Side-chain changes in a minibinder against a CinA C-terminal domain-containing protein

The binder covers a surface near the N-terminus of its target, a CinA C-terminal domain-containing protein. This surface comprises an extended loop bearing hydrophobic side chains, one face of the following helix, and a neighboring turn. The binder has 79 residues and meets the site with three helices.

Target sequence: MRFTHLEGPILNQEKLVSISFELGELLKSKGYSFTCAESCTGGWVGHSLTSVPGSSEWFGSSFITYSYEAKTQILGVSSSDLDNFGAVSEEIVGQMVSGALSKSGANVGVAISGIAGPTGGTETKPVGTVCFAWKVNDQEIVTSTEHFSGERNDVRYFSVERALLGTIKLLKNT

Starting binder: QLNVDFDAMSSEELRELNRQFISASDEELREMIEDAEAQGASAEDVREYFRRFIRALMRRAAEEDEDDGDDDDDRRRRQ

This is the structural model for those sequences.
């Protein structure tokens, strides 16, 4: 029997806390600090990270840049590139993660920009399209574009999960 | 049953369970919940099981940080 009142992914809060704990352990073991630039996730990454006691040791700040103007003014994202590529693009999340690292002084970061819906999709970027960028120290920025299913909060959850798990994977390969 | 005493487990055992949990797919988690329900568990019982697990994991990690010496005192001004 399934839990009939549960929709989308289950145990969301518990899983994000568990992932955040694992990420924090990796960051501490390497002496690294972490930041993030959020858009469609609205602060959920930062919320998950700070649910871990002692997270102030490896997490100092993050940025919620929900508007085009905020991306430009806070993170230094190019306004012409926003016009050319749109906010949901690997080009823009790459600039977002670079800006977040510059402003925070952290050495590991992730940026997220996507279309959580139910509106805002296009033929080439349907609802559920989310772009990610990760950067560790002076390494090249790693990007990805994912296509998540489900409702608005499902897309946002999967984005947080992917951002954190992607960071863990990258750190284990360095 | 969901009657695991996580506080009796070692830090290594708890961390291994955590790695299994974070790598589990939504479908795998649903199957675990269905199995627990077949044994009489409620939705809240399953959620409380994972909350107890997470609390034990966090508590054990905090104890290890204190047992690694006086890092908190050393990181603060000592004079």
């Amino acid at each position: 029997m399934r839990f009939t009142h549960l929709e989308g992914p289950i145990l969301n809060q518990e899983k994000l806390v568990s992932i955040s704990f694992e990420l924090g352990e990796l960051l501490k073991s390497k002496g690294y600090s972490f930041t993030c630039a959020e858009s469609c996730t609205g602060g959920w990454v930062g919320h998950s990270l700070t649910s871990v006691p002692g997270s102030s040791e490896w997490f100092g700040s993050s940025f919620i840049t929900y508007s085009y103007e905020a991306k430009t003014q806070i993170l230094g994202v190019s306004s012409s590139d926003l016009d050319n590529f749109g906010a949901v693009s690997e080009e823009i999340v790459g600039q977002m993660v670079s800006g977040a690292l510059s402003k925070s002084g952290a050495n590991v970061g992730v940026a997220i920009s996507g279309i959580a819906g139910p509106t805002g999709g296009t033929e080439t970027k349907p609802v559920g399209t989310v772009c990610f960028a990760w950067k560790v120290n002076d390494q090249e920025i790693v990007t990805s574009t994912e296509h998540f299913s489900g409702e608005r909060n499902d897309v946002r959850y999967f984005s947080v999960e992917r951002a954190l798990l992607g960071t863990i994977k990258l750190l284990k390969n360095t | 049953q969901l009657n695991v005493d996580f506080d009796a487990m070692s830090s290594e055992e708890l961390r291994e369970l955590n790695r299994q949990f974070i790598s589990a797919s939504d479908e795998e988690l649903r199957e675990m919940i269905e199995d627990a329900e077949a044994q009489g568990a409620s939705a809240e019982d399953v959620r409380e099981y994972f909350r107890r697990f997470i609390r034990a994991l966090m508590r054990r990690a905090a104890e290890e940080d204190e047992d690694d010496g006086d890092d908190d005192d050393d990181r603060r001004r000592r004079q």

All structures and outcomes here are computed predictions, and none is a laboratory measurement. Each mutant is made from, and compared with, the template, meaning the best design so far. Changes are always in the binder, and target residues are marked as such.

1. What does M58L do in helix 3? Prediction: It is tolerated by the calculation, and the starting design remains the template. Methionine lies against target F21, V52 and P53. Leucine keeps target P53 and trades the others for target V17, so one hydrophobic arrangement seems to substitute for another.

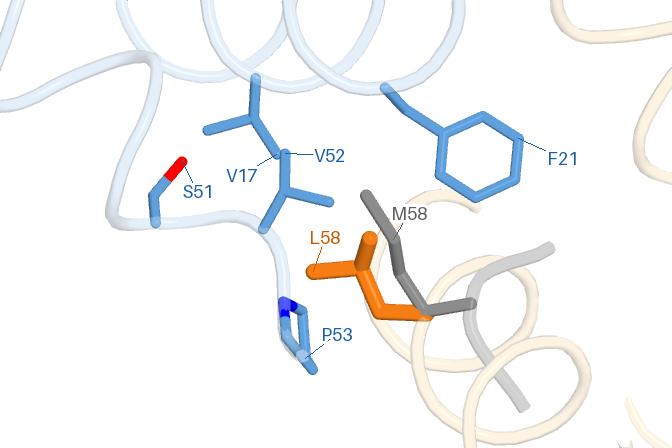
M58L beside target V17, F21, V52 and P53, with the old side chain gray, the new one orange and target residues blue. Dashes in these pictures mark polar contacts in a single prediction; only those that persist from model to model count as bonds in the text.

2. How does D26Q, in helix 2, fare? Prediction: This mutant is a better predicted binder and becomes the template. Like aspartate, glutamine rests on target P9, but it also hydrogen-bonds to the backbone of target I10. Its longer reach and ability to donate a hydrogen bond probably suit the exposed main chain of this loop.

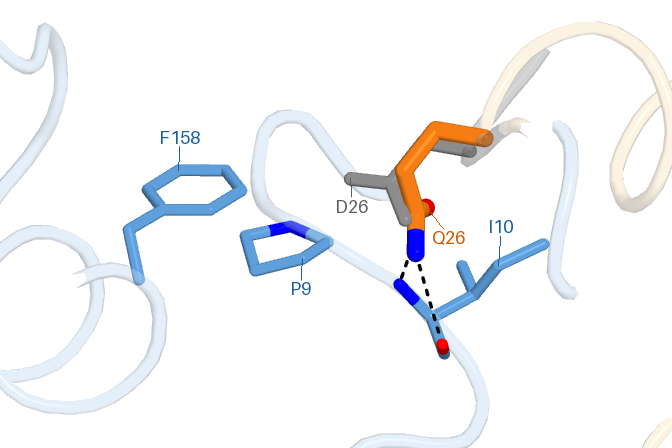
D26Q with target P9, I10 and F158.

3. What follows from I22V in helix 1? Prediction: The change is predicted to be neutral and is not kept. Isoleucine touches target S18, I19 and E22. The shorter valine loses the last of these, while its backbone hydrogen-bonds to target K15. The missing methyl group appears dispensable.

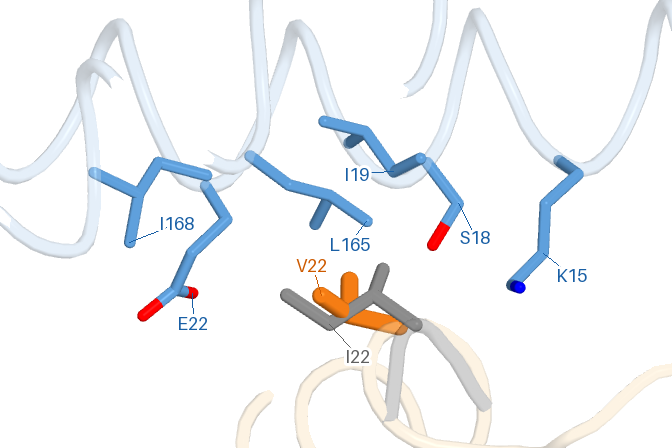
I22V with target K15, S18, I19 and E22.

4. How does R30V, in helix 2, compare with the template? Prediction: It is neither favored nor disfavored, so the template stands. Arginine hydrogen-bonds to the backbone of target L6 and G8 and leans on target I10. Valine retains only the nonpolar contact, suggesting that arginine's hydrogen bonds bring little net benefit.

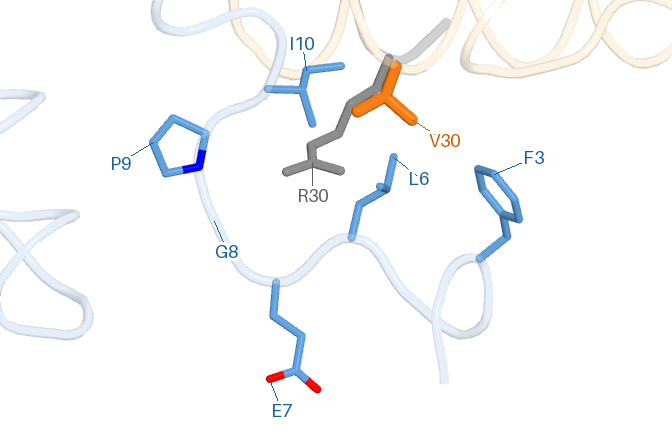
R30V near target L6, G8 and I10.

5. What is the effect of A24F/E37S? Prediction: The pair is predicted to be tolerated, but is not carried forward. Loop residue 24 bonds to target K15 through its backbone with either side chain. In helix 2, E37 forms a salt bridge with target R2 and hydrogen bonds with target T4 and the target F3 backbone. Serine gives these up, at no evident cost to the pair.

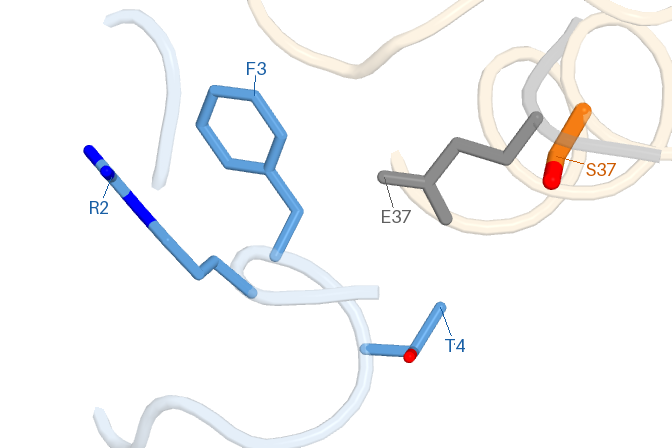
E37S with target R2, F3 and T4.

6. Does R47I, in helix 3, alter the outcome? Prediction: The mutant is a comparable predicted binder, and R47 stays. Arginine pairs with the charge of target E14 and touches target F3, whereas isoleucine meets target L11. New hydrophobic contact may offset the lost salt bridge.

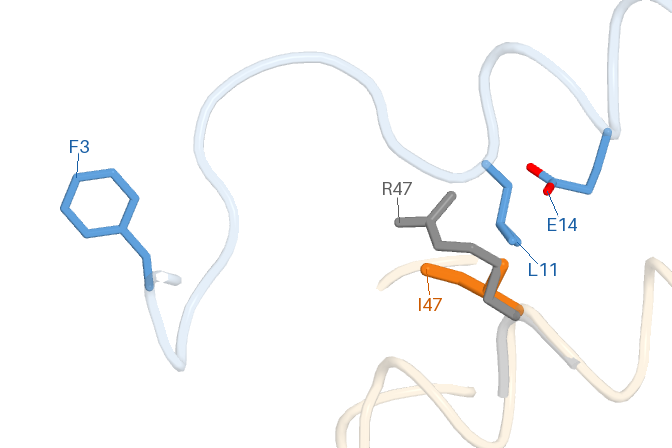
R47I with target F3, L11 and E14.

7. What happens with Q20R/R30Q? Prediction: The calculation has no clear preference, and the template is unchanged. Position 20, in helix 1, makes no lasting target contact with either residue. Q30 loses arginine's bonds to the target backbone and only grazes target H5 and I10, again suggesting that those bonds are expendable.

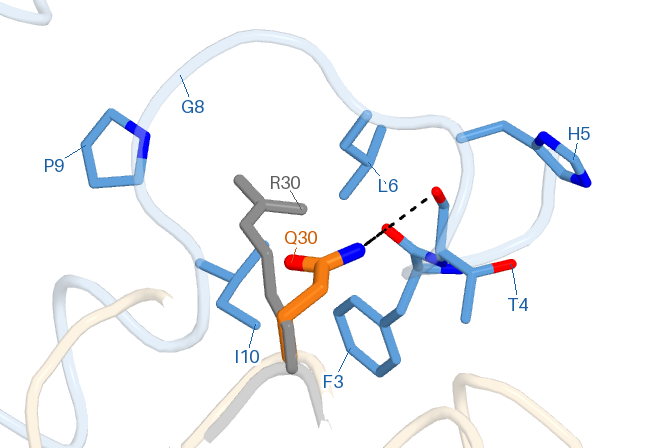
R30Q near target H5, L6, G8 and I10.

8. How does L29M/E37D, in helix 2, perform? Prediction: It is predicted to be tolerated and is not adopted. L29 contacts target I10, and the flexible, still hydrophobic methionine reaches target L11 too. The shorter D37 gives up glutamate's polar interactions and sits against target F3. Both effects could be small, or they could cancel.

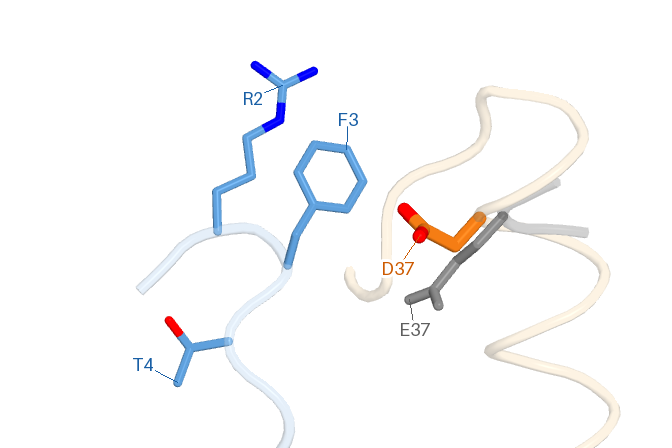
E37D beside target R2, F3 and T4.

9. What does F21E/I22W do in helix 1? Prediction: The mutant is a poorer predicted binder and is set aside. Binder F21 lies across target E14, K15 and S18, while glutamate finds no stable partner. W22 leaves target S18, keeps target I19 and E22, and extends to target L165 and I168. Replacing an aromatic ring with a negative charge near target E14 is a plausible cause, although the bulky tryptophan may contribute.

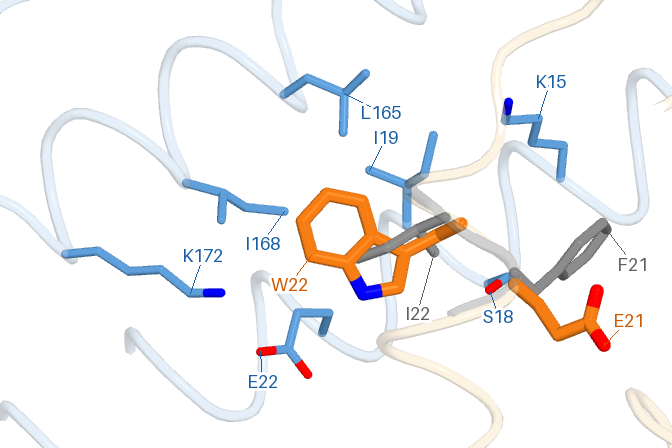
F21E/I22W with target S18, I19, E22, L165 and I168.

10. Where does A24M/A38L stand? Prediction: The pair is predicted to be neutral, leaving the template as it is. M24 preserves the backbone hydrogen bond to target K15. In helix 2, A38 only brushes target R2, and leucine makes no persistent contact. Neither larger side chain seems to find target surface to cover.

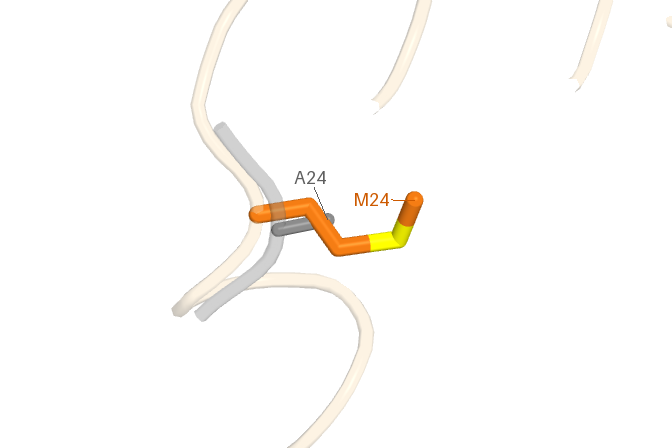
A24M, with no target residue near enough to draw.

11. What is the result of R30Y/I54L? Prediction: The pair is predicted to be advantageous and becomes the template, retaining D26Q. Tyrosine loses arginine's bond to target L6, keeps the target G8 backbone bond and target I10 contact, and adds target F3 and H5. In helix 3, I54 touches target E14, while leucine also covers target V17 and S18. Broader packing probably explains the gain, but neither change is tested alone.

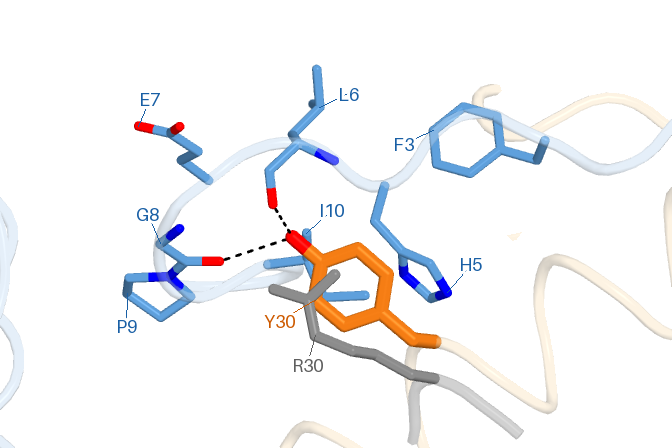
R30Y with target F3, H5, G8 and I10.

12. How does N18Y, in helix 1, fare? Prediction: It is predicted to be severely damaging, and N18 stays. Asparagine fits against target S18, hydrogen-bonding to both its side chain and its backbone. Tyrosine loses these bonds and lies on target F21 and E22 instead. The large ring apparently cannot replace the close polar fit of a small amide.

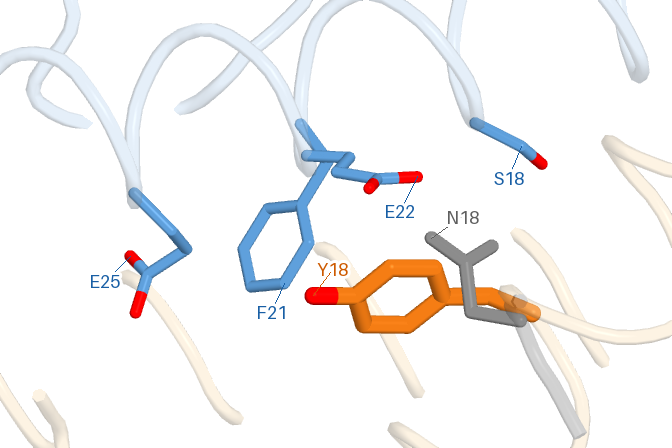
N18Y with target S18, F21, E22 and E25.

13. What comes of E34D/E37Q in helix 2? Prediction: This is an equivalent predicted binder and is not kept. E34 hydrogen-bonds to target H5, a link the shorter aspartate loses. Position 37 has no settled contact in this template or in the mutant. This polar edge seems to contribute little.

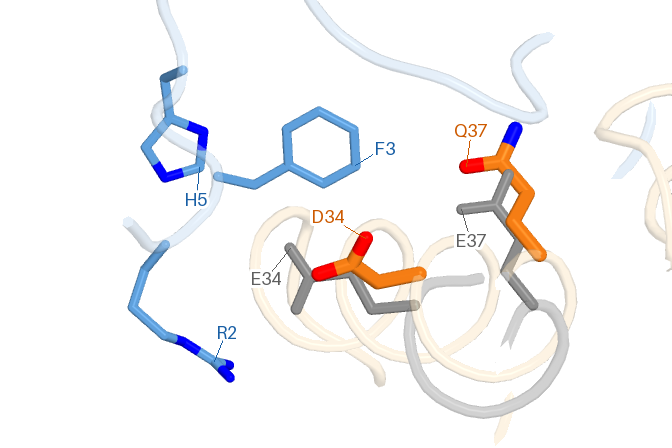
E34D/E37Q near target R2, F3 and H5.

14. Does I22M make a difference? Prediction: The change is predicted to be tolerated, and the template holds. Methionine keeps isoleucine's contacts with target I19 and E22 and exchanges target S18 for target I168. Together with I22V, this suggests room for several aliphatic shapes.

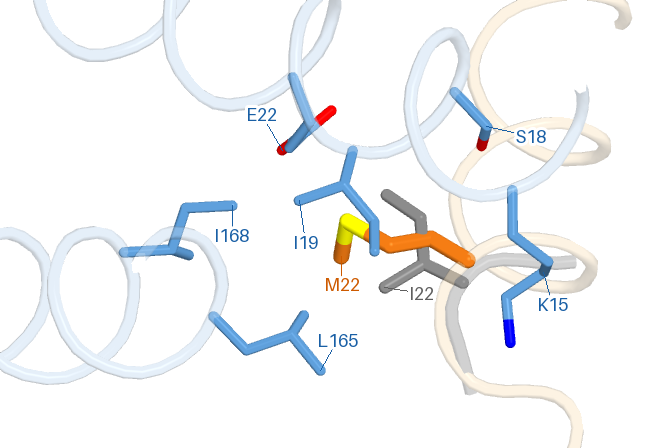
I22M with target S18, I19, E22 and I168.

15. How does L29Y compare? Prediction: It is disfavored by the calculation, so leucine remains. Both side chains touch target I10, L11 and K15, so the contacts do not explain the result. Tyrosine's rigid bulk or hydroxyl may fit less comfortably than leucine or methionine.

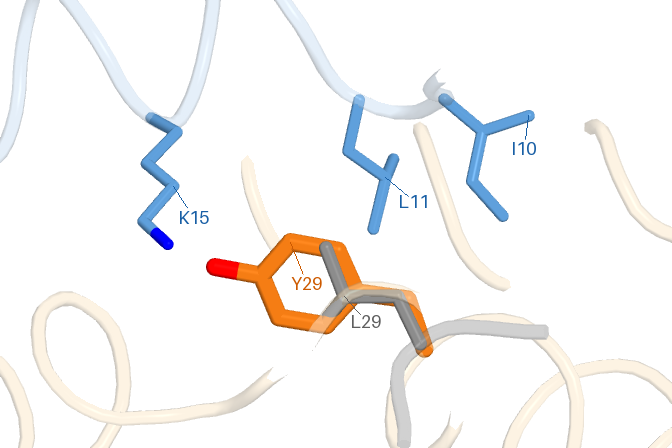
L29Y with target I10, L11 and K15.

16. What does L29V/Y30V do? Prediction: The pair is predicted to be damaging and is dropped. V29 holds target I10 and L11 but loses target K15. V30 gives up tyrosine's packing and backbone bond along the target loop, merely skimming target T4, and binder Q26 loses its bond to target I10. The smaller side chains probably loosen helix 2's hold on the loop, though their effects cannot be separated.

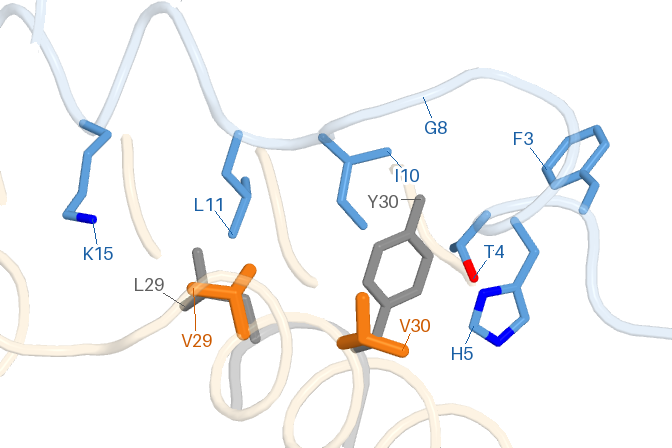
L29V/Y30V with target F3, T4, H5, G8, I10, L11 and K15.

17. What follows from M58H? Prediction: It is neither favored nor disfavored, and M58 is retained. Methionine here touches target V17, F21 and P53, and histidine keeps the latter two. As with M58L, this patch seems undemanding about the exact side chain.

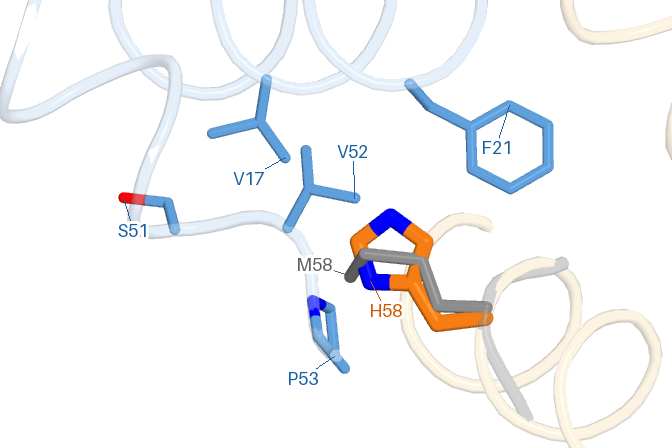
M58H beside target V17, F21 and P53.

The best design overall is D26Q/R30Y/I54L, a far better predicted binder than the starting design, with a confidently modelled interface.

Final binder: QLNVDFDAMSSEELRELNRQFISASQEELYEMIEDAEAQGASAEDVREYFRRFLRALMRRAAEEDEDDGDDDDDRRRRQ

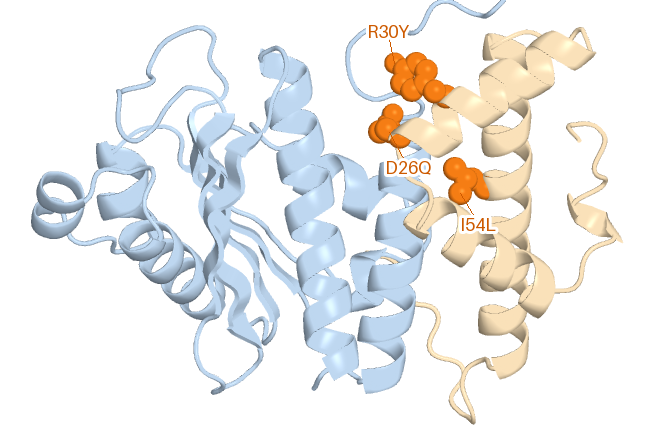
The final complex, with the target pale blue, the binder pale orange and the side chains of D26Q/R30Y/I54L as orange spheres.

Against the target helix, the predictions favor a small amide at binder position 18, hydrogen-bonded to target S18. Around it, the preferred design has aromatic F21, an aliphatic residue at 22 and leucine at 54. Along the target's N-terminal loop, the predictions favor binder Q26 to bond with the backbone, leucine at 29 to cover target I10 and L11, and tyrosine at 30 to combine packing with a backbone bond. The gain from Y30 and L54 is shown only for the pair.

Binder positions 20, 24, 34, 37, 38, 47 and 58 accept the substitutions tried without predicted gain, even where a salt bridge disappears. The calculations argue most strongly against replacing N18 with a bulky ring. They also disfavor tyrosine at 29, shrinking 29 and 30 together, and combining an acid at 21 with tryptophan at 22.